# Mutating a minibinder against an archaeal ArsR family regulator

The target was an ArsR family transcriptional regulator from a Nitrososphaeria archaeon.

Target sequence: MNEKEEELLEEILKRLQDLEKRLDRIEKRDEARMNESKRSLTPALLRTLATVKELDGYGTPESVAHRLGIPRNIASLYLNRLSKMGYLAKDMNPDPRIKARYLFRLKEEAIDSHLERIINEIRNTYHKSLRGPP

Starting binder sequence: QSPEEYIEENFSPAEQLEILREFFAGDPEGQERLSQFVSALLELAEAGQEIEDSFESFFELIEEELGPEVLERLFRKFREQ

In silico complex, binder last:
Amino acid sequence: MNEKEEELLEEILKRLQDLEKRLDRIEKRDEARMNESKRSLTPALLRTLATVKELDGYGTPESVAHRLGIPRNIASLYLNRLSKMGYLAKDMNPDPRIKARYLFRLKEEAIDSHLERIINEIRNTYHKSLRGPP
Amino acid sequence: QSPEEYIEENFSPAEQLEILREFFAGDPEGQERLSQFVSALLELAEAGQEIEDSFESFFELIEEELGPEVLERLFRKFREQ
Repeated sequence: MNEKEEELLEEILKRLQDLEKRLDRIEKRDEARMNESKRSLTPALLRTLATVKELDGYGTPESVAHRLGIPRNIASLYLNRLSKMGYLAKDMNPDPRIKARYLFRLKEEAIDSHLERIINEIRNTYHKSLRGPP
Repeated sequence: QSPEEYIEENFSPAEQLEILREFFAGDPEGQERLSQFVSALLELAEAGQEIEDSFESFFELIEEELGPEVLERLFRKFREQ
């Protein structure tokens, strides 16, 4: 039995319950605030978006997970969130050689110049880390 | 009504986590997968992201990785609450 994982899950449950209670109180006072918060891009979401751009504008949970070194279910969470935010289009995968159920396509029209600069900085850092020893 | 819609309508994210913890009791790989997912979900929620429908992606990958029979057992557990 993994005592450390069980303790972590229990702590996360308490934090999620507390967050839900706080969000419920905020929602009752200012419902417009909930919709505005959907637009916040976290570092994880930004790295995921940059990764899809690096993959020629198309990503899957497997390809993104592989590139970022994260679990496939985490990549799926980020890709779905970006799609709901309007940065990616989620389409049924038409290519039977790709094992993913869905394909996530970068919506270039959703990327403004500020975001593009941030994405390019992430790509430059990622590109440097992929260079092997000289 | 799909099982995912039933779950979203009847269980908060915290309630869904509690049921998933029980489902994966005694399953270290499942517990680790769940822990990683919910840690990432909580990070998004603390940044103000909407989270009520976020477990859909977790259910999608359960079906893909563990098979539809495992997912059906999970959906049954939710209905038995």

Every structure and binding outcome below came from a computed prediction, not a measurement.

## A47N

Ala47, in the binder's third helix, only grazed the target's Thr42. Replacing it with asparagine was predicted to be deleterious. Asn47 packed against Thr42, and binder Ile51 and Glu56 gained contacts with target Leu23 and Lys90, respectively. These additions did not explain the decline.

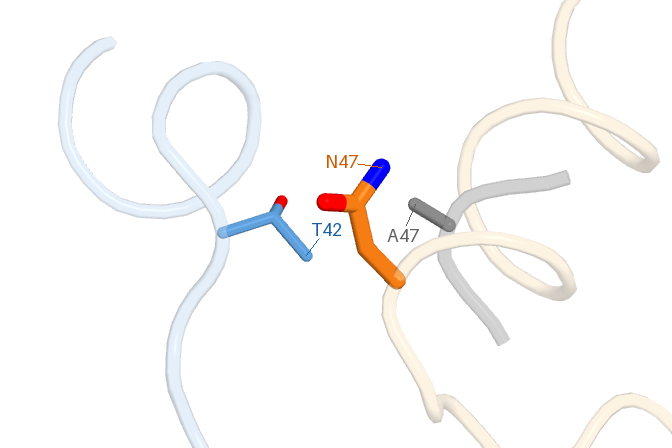
A47N beside target Thr42, with the old side chain gray, the new one orange and the target blue. Each close-up shows one of several predicted models, with close polar atoms joined by dashes; the text counts only contacts that most of the models share.

## S12N/V38R

The binder's loop residue Ser12 hydrogen-bonded to target Glu20, while Val38 in helix 3 packed against target Ile12. The double mutation was predicted to be strongly deleterious, and no reliable bound structure emerged. A long, charged arginine probably suited the hydrophobic site poorly, although S12N could also have contributed.

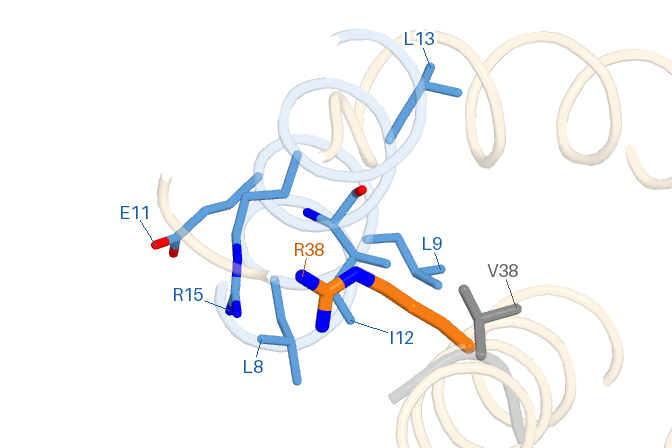
V38R overlaid on the baseline pose, near target Leu9, Ile12 and Leu13.

## R33Q

Arg33, in binder helix 3, made a backbone hydrogen bond to target Asn73. Glutamine here was predicted to be beneficial, and this mutant became the baseline. The bond survived, as expected for one that uses the main chain. Removing a positive charge near target Arg72 may have helped, but no contact change accounted for the gain.

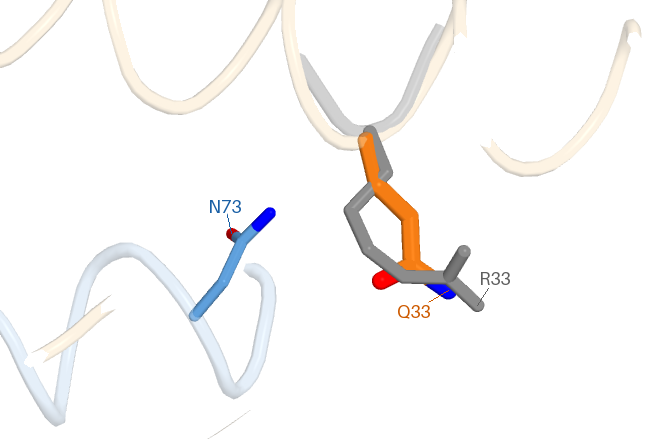
R33Q beside target Asn73.

## A14L/I51V

In binder helix 2, Ala14 lay against target Leu16 and Gln17, its backbone hydrogen-bonding to Glu20. The binder's loop residue Ile51 just reached Leu16. The prediction for the pair was deleterious. Leu14 packed on target Leu13 and Gln17 without the Glu20 bond, and Val51 made no consistent contact. The larger leucine may have disturbed a close approach, though the two effects could not be separated.

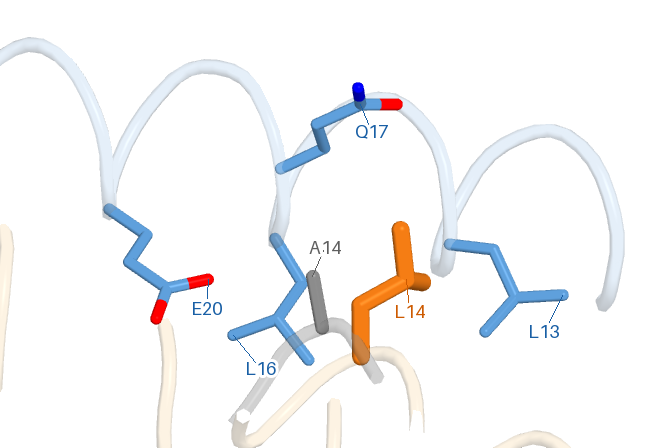
A14L among target Leu13, Leu16, Gln17 and Glu20.

## E65R

Glu65, in binder helix 4, formed a salt bridge with target Arg72. Reversing its charge was predicted to be deleterious. Arg65 had no lasting contact with the target, presumably because it now faced a like charge. New hydrogen bonds from binder Glu60 to target Asn80, and from binder Glu64 to the target's Arg101 backbone, apparently did not compensate.

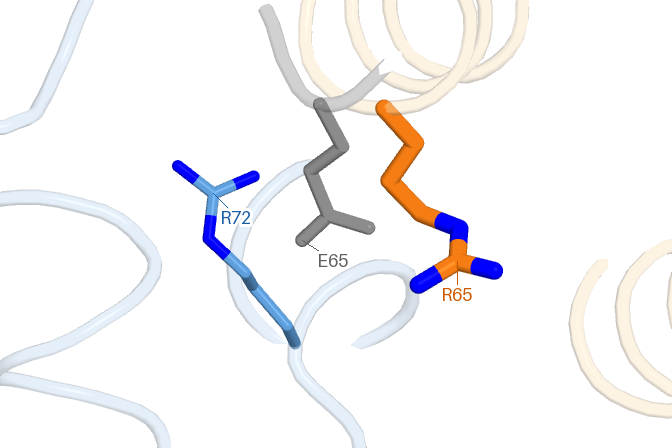
E65R beside target Arg72.

## P13W

Pro13, in binder helix 2, lightly touched target Leu16 and Glu20. Tryptophan in its place was predicted to be deleterious. Trp13 packed on target Leu23 and Glu27 and hydrogen-bonded to the latter, while binder Arg21 acquired a salt bridge to target Glu20. These partners lay further along the target helix, suggesting that the bulky ring favored a different, poorer alignment.

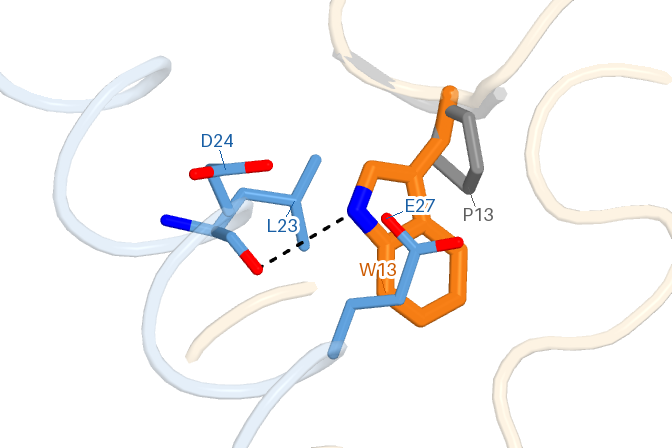
P13W near target Leu23, Asp24 and Glu27, with the old binder overlaid on the new pose.

## L44N

Binder Leu44, in helix 3, sat against the target's Leu45, Leu77 and Tyr78. The change to asparagine was predicted to be strongly deleterious, leaving no dependable model of the complex. Asparagine resembles leucine in shape, but burying its amide in a hydrophobic cluster probably cost hydration without supplying good hydrogen-bond partners.

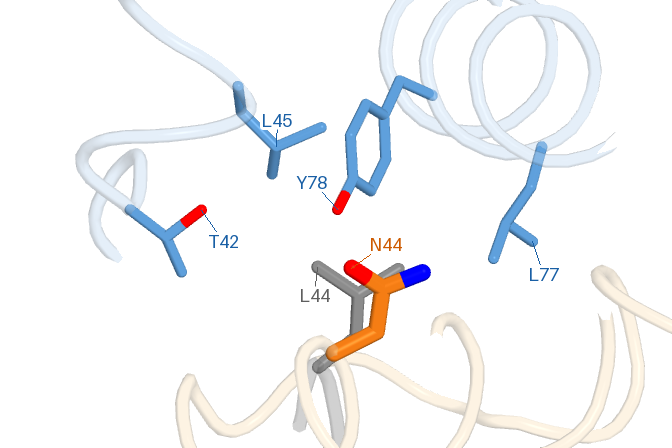
L44N overlaid on the baseline pose, near target Leu45, Leu77 and Tyr78.

## E50W/E60Y

The backbone of Glu50, in a binder loop, hydrogen-bonded to target Arg81. Glu60, in helix 4, formed a salt bridge with target Lys90 and packed on Tyr102. Together, the aromatic replacements were predicted to be strongly deleterious. The binder could not be placed with confidence. Added bulk and the loss of two negative charges facing a basic surface were both plausible causes.

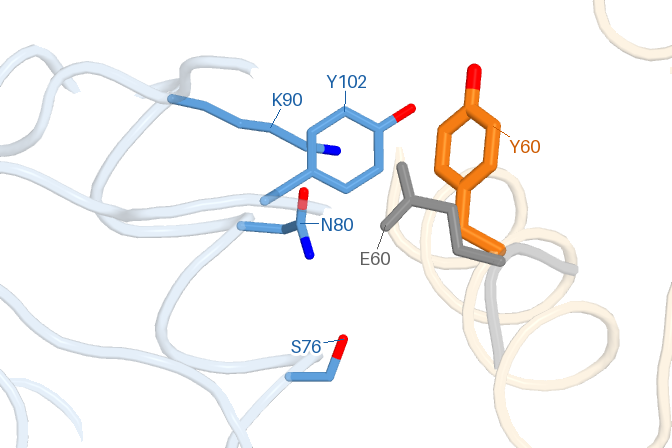
E60Y overlaid on the baseline pose, near target Asn80, Lys90 and Tyr102.

## L44I

This mutant exchanged binder Leu44, which contacted target Leu45, Leu77 and Tyr78, for its isomer. The predicted effect was strongly deleterious, with no trustworthy binding pose. Isoleucine is equally large and also hydrophobic, but branches closer to the backbone. Taken with L44N, this suggested that the site required leucine's shape as well as its nonpolar character.

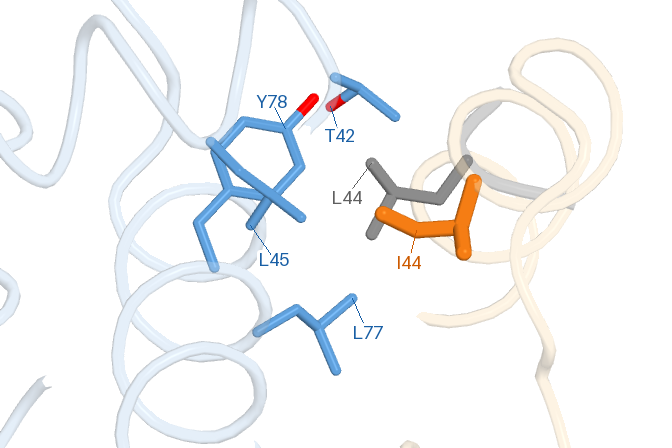
L44I among target Thr42, Leu45, Leu77 and Tyr78.

## D53N

Asp53, in a binder loop, packed against target Lys84 and formed a salt bridge with it. Its uncharged counterpart was predicted to be deleterious. Asn53 scarcely reached the lysine, binder Gln49 lost its hydrogen bond to target Arg81, and helix 2 found new partners further along the target. Since the side chain hardly changed in size, the missing charge was the likely cause.

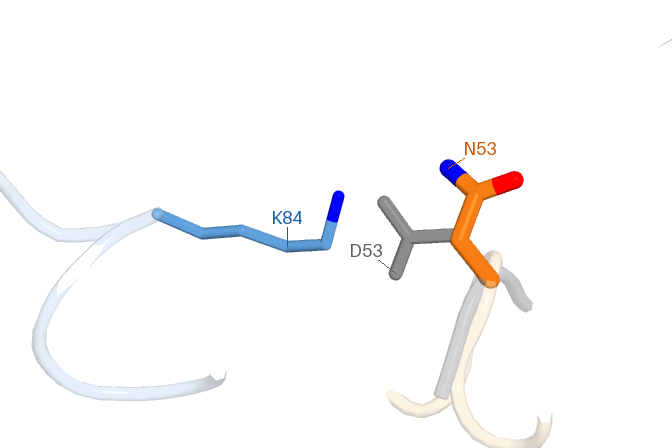
D53N beside target Lys84, with the old binder overlaid on the new pose.

## E18D/L42F

Binder Glu18, in helix 2, packed on target Leu13, and binder Leu42, in helix 3, on target Arg15 and Leu16. This combination was predicted to be deleterious. The shorter Asp18 only brushed Leu13, while Phe42 kept Arg15 but lost Leu16. Either change could have loosened the packing along this target helix.

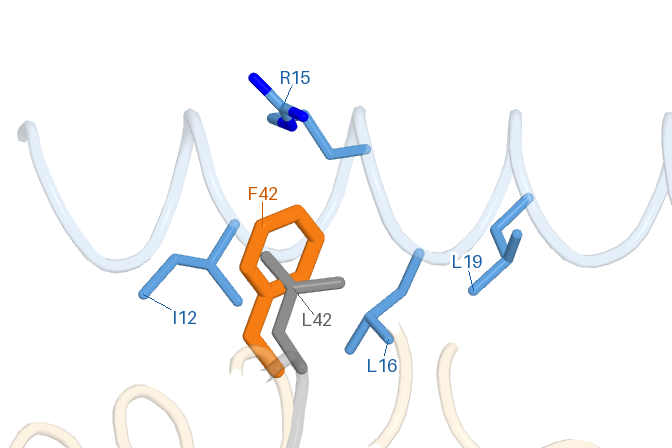
L42F among target Ile12, Arg15, Leu16 and Leu19.

## F37M

Phe37, in binder helix 3, rested on target Leu77. Methionine at this position was predicted to be strongly deleterious, and the modelled binding mode became uncertain. Although hydrophobic, its flexible chain probably could not reproduce the broad, rigid surface of the ring.

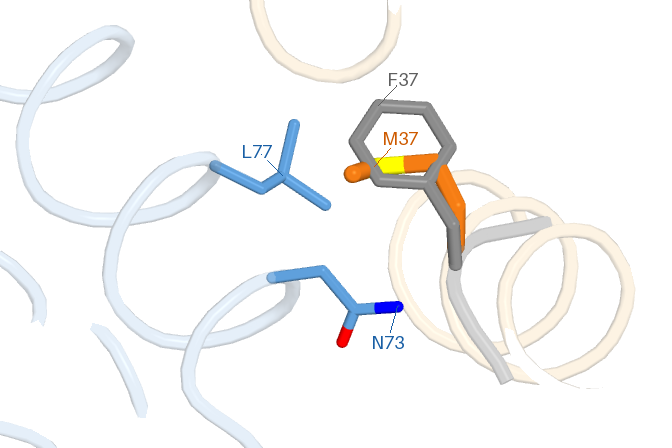
F37M overlaid on the baseline pose, near target Asn73 and Leu77.

## D53S/E60N

Binder Asp53 and Glu60 formed salt bridges with target Lys84 and Lys90, respectively, and Glu60 also lay against Tyr102. Neutralizing both was predicted to be strongly deleterious. Ser53 and Asn60 each kept only marginal contact with the corresponding lysine. The decline exceeded that of D53N, consistent with both bridges contributing, although serine's smaller size might also have mattered.

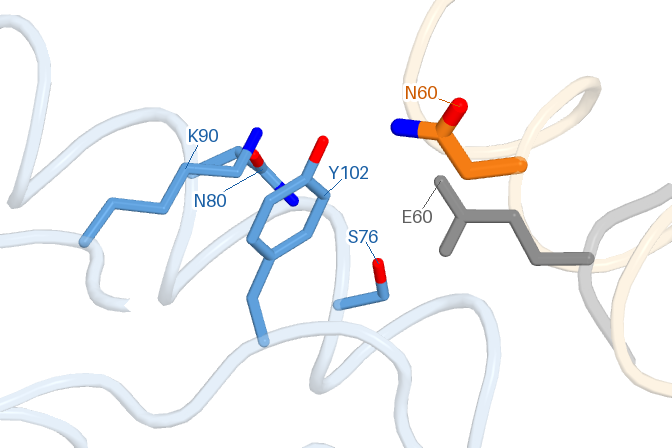
E60N near target Ser76, Asn80, Lys90 and Tyr102.

## D53E/S57E

Binder Asp53 paired with target Lys84, and Ser57, in helix 4, packed against target Ser76 and Asn80. Glutamate at both positions gave a strongly deleterious prediction and no credible complex. Negative charge alone was therefore insufficient. Glu57 may have crowded a tight contact, or the longer Glu53 may have misplaced its carboxylate.

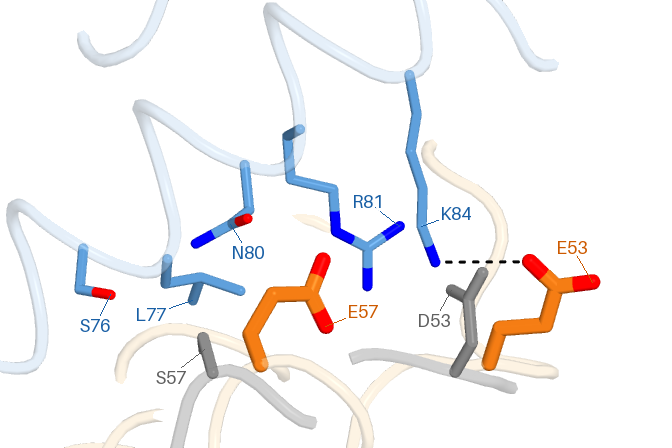
D53E/S57E near target Ser76, Asn80, Arg81 and Lys84.

## P28V/E60K

Pro28, in binder helix 3, had no regular target partner, whereas Glu60 engaged target Lys90 and Tyr102. The mutant carrying both changes was predicted to be strongly deleterious. Val28 packed on target Leu8 and Leu9, but Lys60 lay near the like-charged target Arg101. Binder Gln33 also lost its bond to target Asn73, and binder Glu56 its bridge to target Lys84. Repulsion was a likely contributor, though the effect of removing the proline was not isolated.

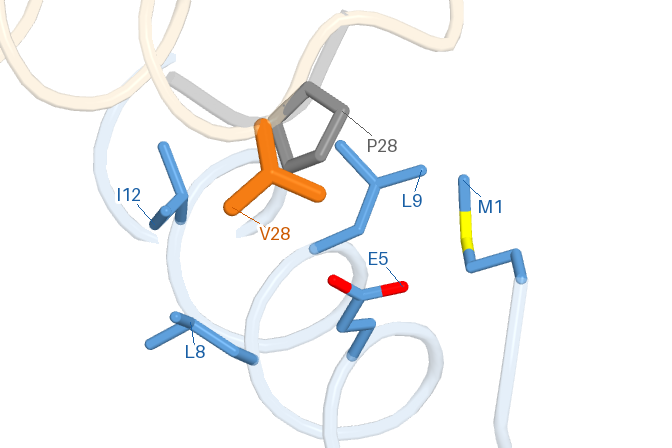
P28V near target Leu8, Leu9 and Ile12, with the old binder overlaid on the new pose.

## S54A/L61F

In binder helix 4, Ser54 made slight contact with target Leu77, and Leu61 packed on target Asn73. The pair was predicted to be beneficial and joined R33Q in the baseline. Both new residues kept the same partners. Elsewhere, binder Arg21 gained a salt bridge to target Glu10, and binder Glu60 a hydrogen bond to target Asn80. Alanine's preference for helices or phenylalanine's broader surface may have improved the fit, but neither was tested alone.

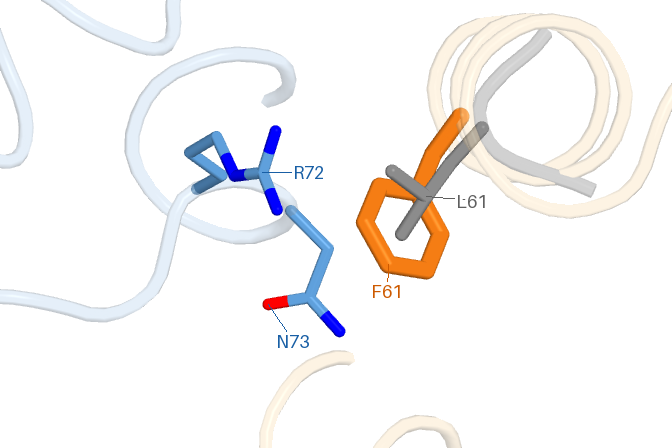
L61F beside target Arg72 and Asn73.

## A47Q/E50P

Binder Ala47 grazed target Thr42, and in the current baseline Glu50 formed a salt bridge with target Arg39. These mutations were together predicted to be neutral, so the baseline was retained. Gln47 packed on Thr42, and Pro50 on target Arg39 and Arg81. The pose shifted, taking binder residues 12–14 away from target Gln17 and Glu20 toward Asp24 and Glu27. The new contacts may have roughly offset those lost.

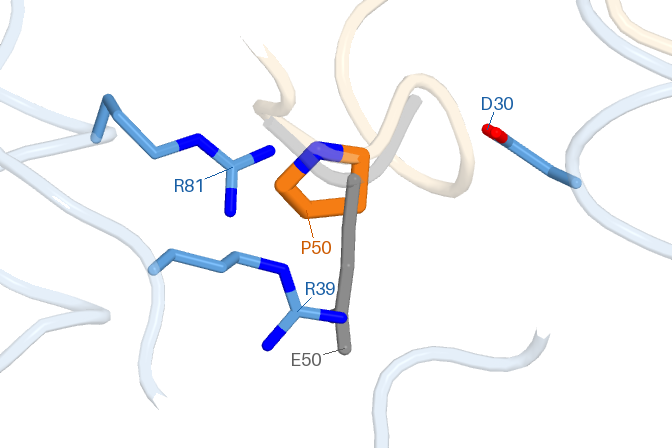
E50P near target Asp30, Arg39 and Arg81, with the old binder overlaid on the new pose.

## A45V/A47N

Ala45 and Ala47, in binder helix 3, lightly touched target Leu19 and Thr42, respectively. Enlarging both was predicted to be strongly deleterious. Val45 packed on target Leu16 and Leu19, and Asn47 on Thr42. However, binder Phe37 lost target Asn73, binder Leu41 lost target Leu77, and the bridge from binder Arg21 to target Glu10 disappeared. The extra bulk may have unseated the helix. A47N alone had been less damaging on an earlier baseline, which hinted that valine added to the cost.

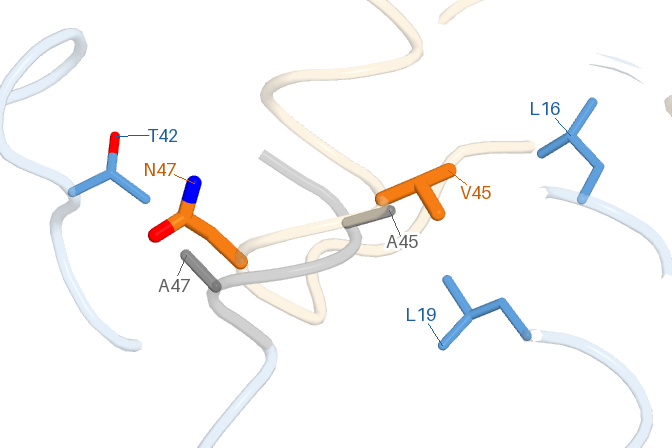
A45V/A47N near target Leu16, Leu19 and Thr42.

## The resulting design

The best design was R33Q/S54A/L61F. Its interface was modelled with confidence, and its predicted binding was far better than that of the starting binder.

Final binder sequence: QSPEEYIEENFSPAEQLEILREFFAGDPEGQEQLSQFVSALLELAEAGQEIEDAFESFFEFIEEELGPEVLERLFRKFREQ

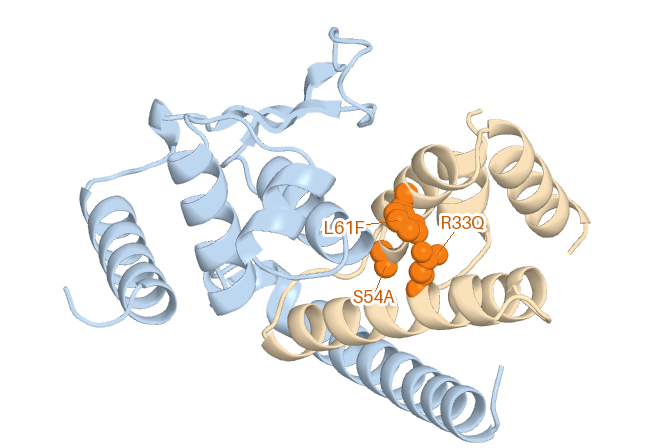
The final complex, with the target pale blue, the binder pale orange and the mutated side chains as orange spheres.

## What the predictions favored

The predictions favored a closely fitted hydrophobic core on binder helix 3. Leu44 against target Leu45, Leu77 and Tyr78, and Phe37 against target Asn73 and Leu77, had the clearest support, since even hydrophobic replacements were strongly deleterious. Binder Val38 and Leu42 covered the target's Ile12 and Leu16, though they were changed only in double mutants.

Around this core, acidic binder residues were favored opposite the target's basic ones: Asp53 at Lys84, Glu65 at Arg72 and, on evidence from double mutants, Glu60 at Lys90. Binder Gln49 also hydrogen-bonded to target Arg81 and the Ser40 backbone, but was never mutated. Glutamine was preferred to arginine at binder position 33, and Ala54 with Phe61 was favored as a pair.

The predictions argued against removing or reversing those negative charges, and against putting polar groups in the core. They also generally favored keeping binder positions 13, 14, 45, 47 and 57 small, although most were tested only in pairs and Gln47 was tolerated alongside Pro50. Larger side chains often made new contacts without improving predicted binding, so preserving the overall fit appeared to matter more than adding a contact.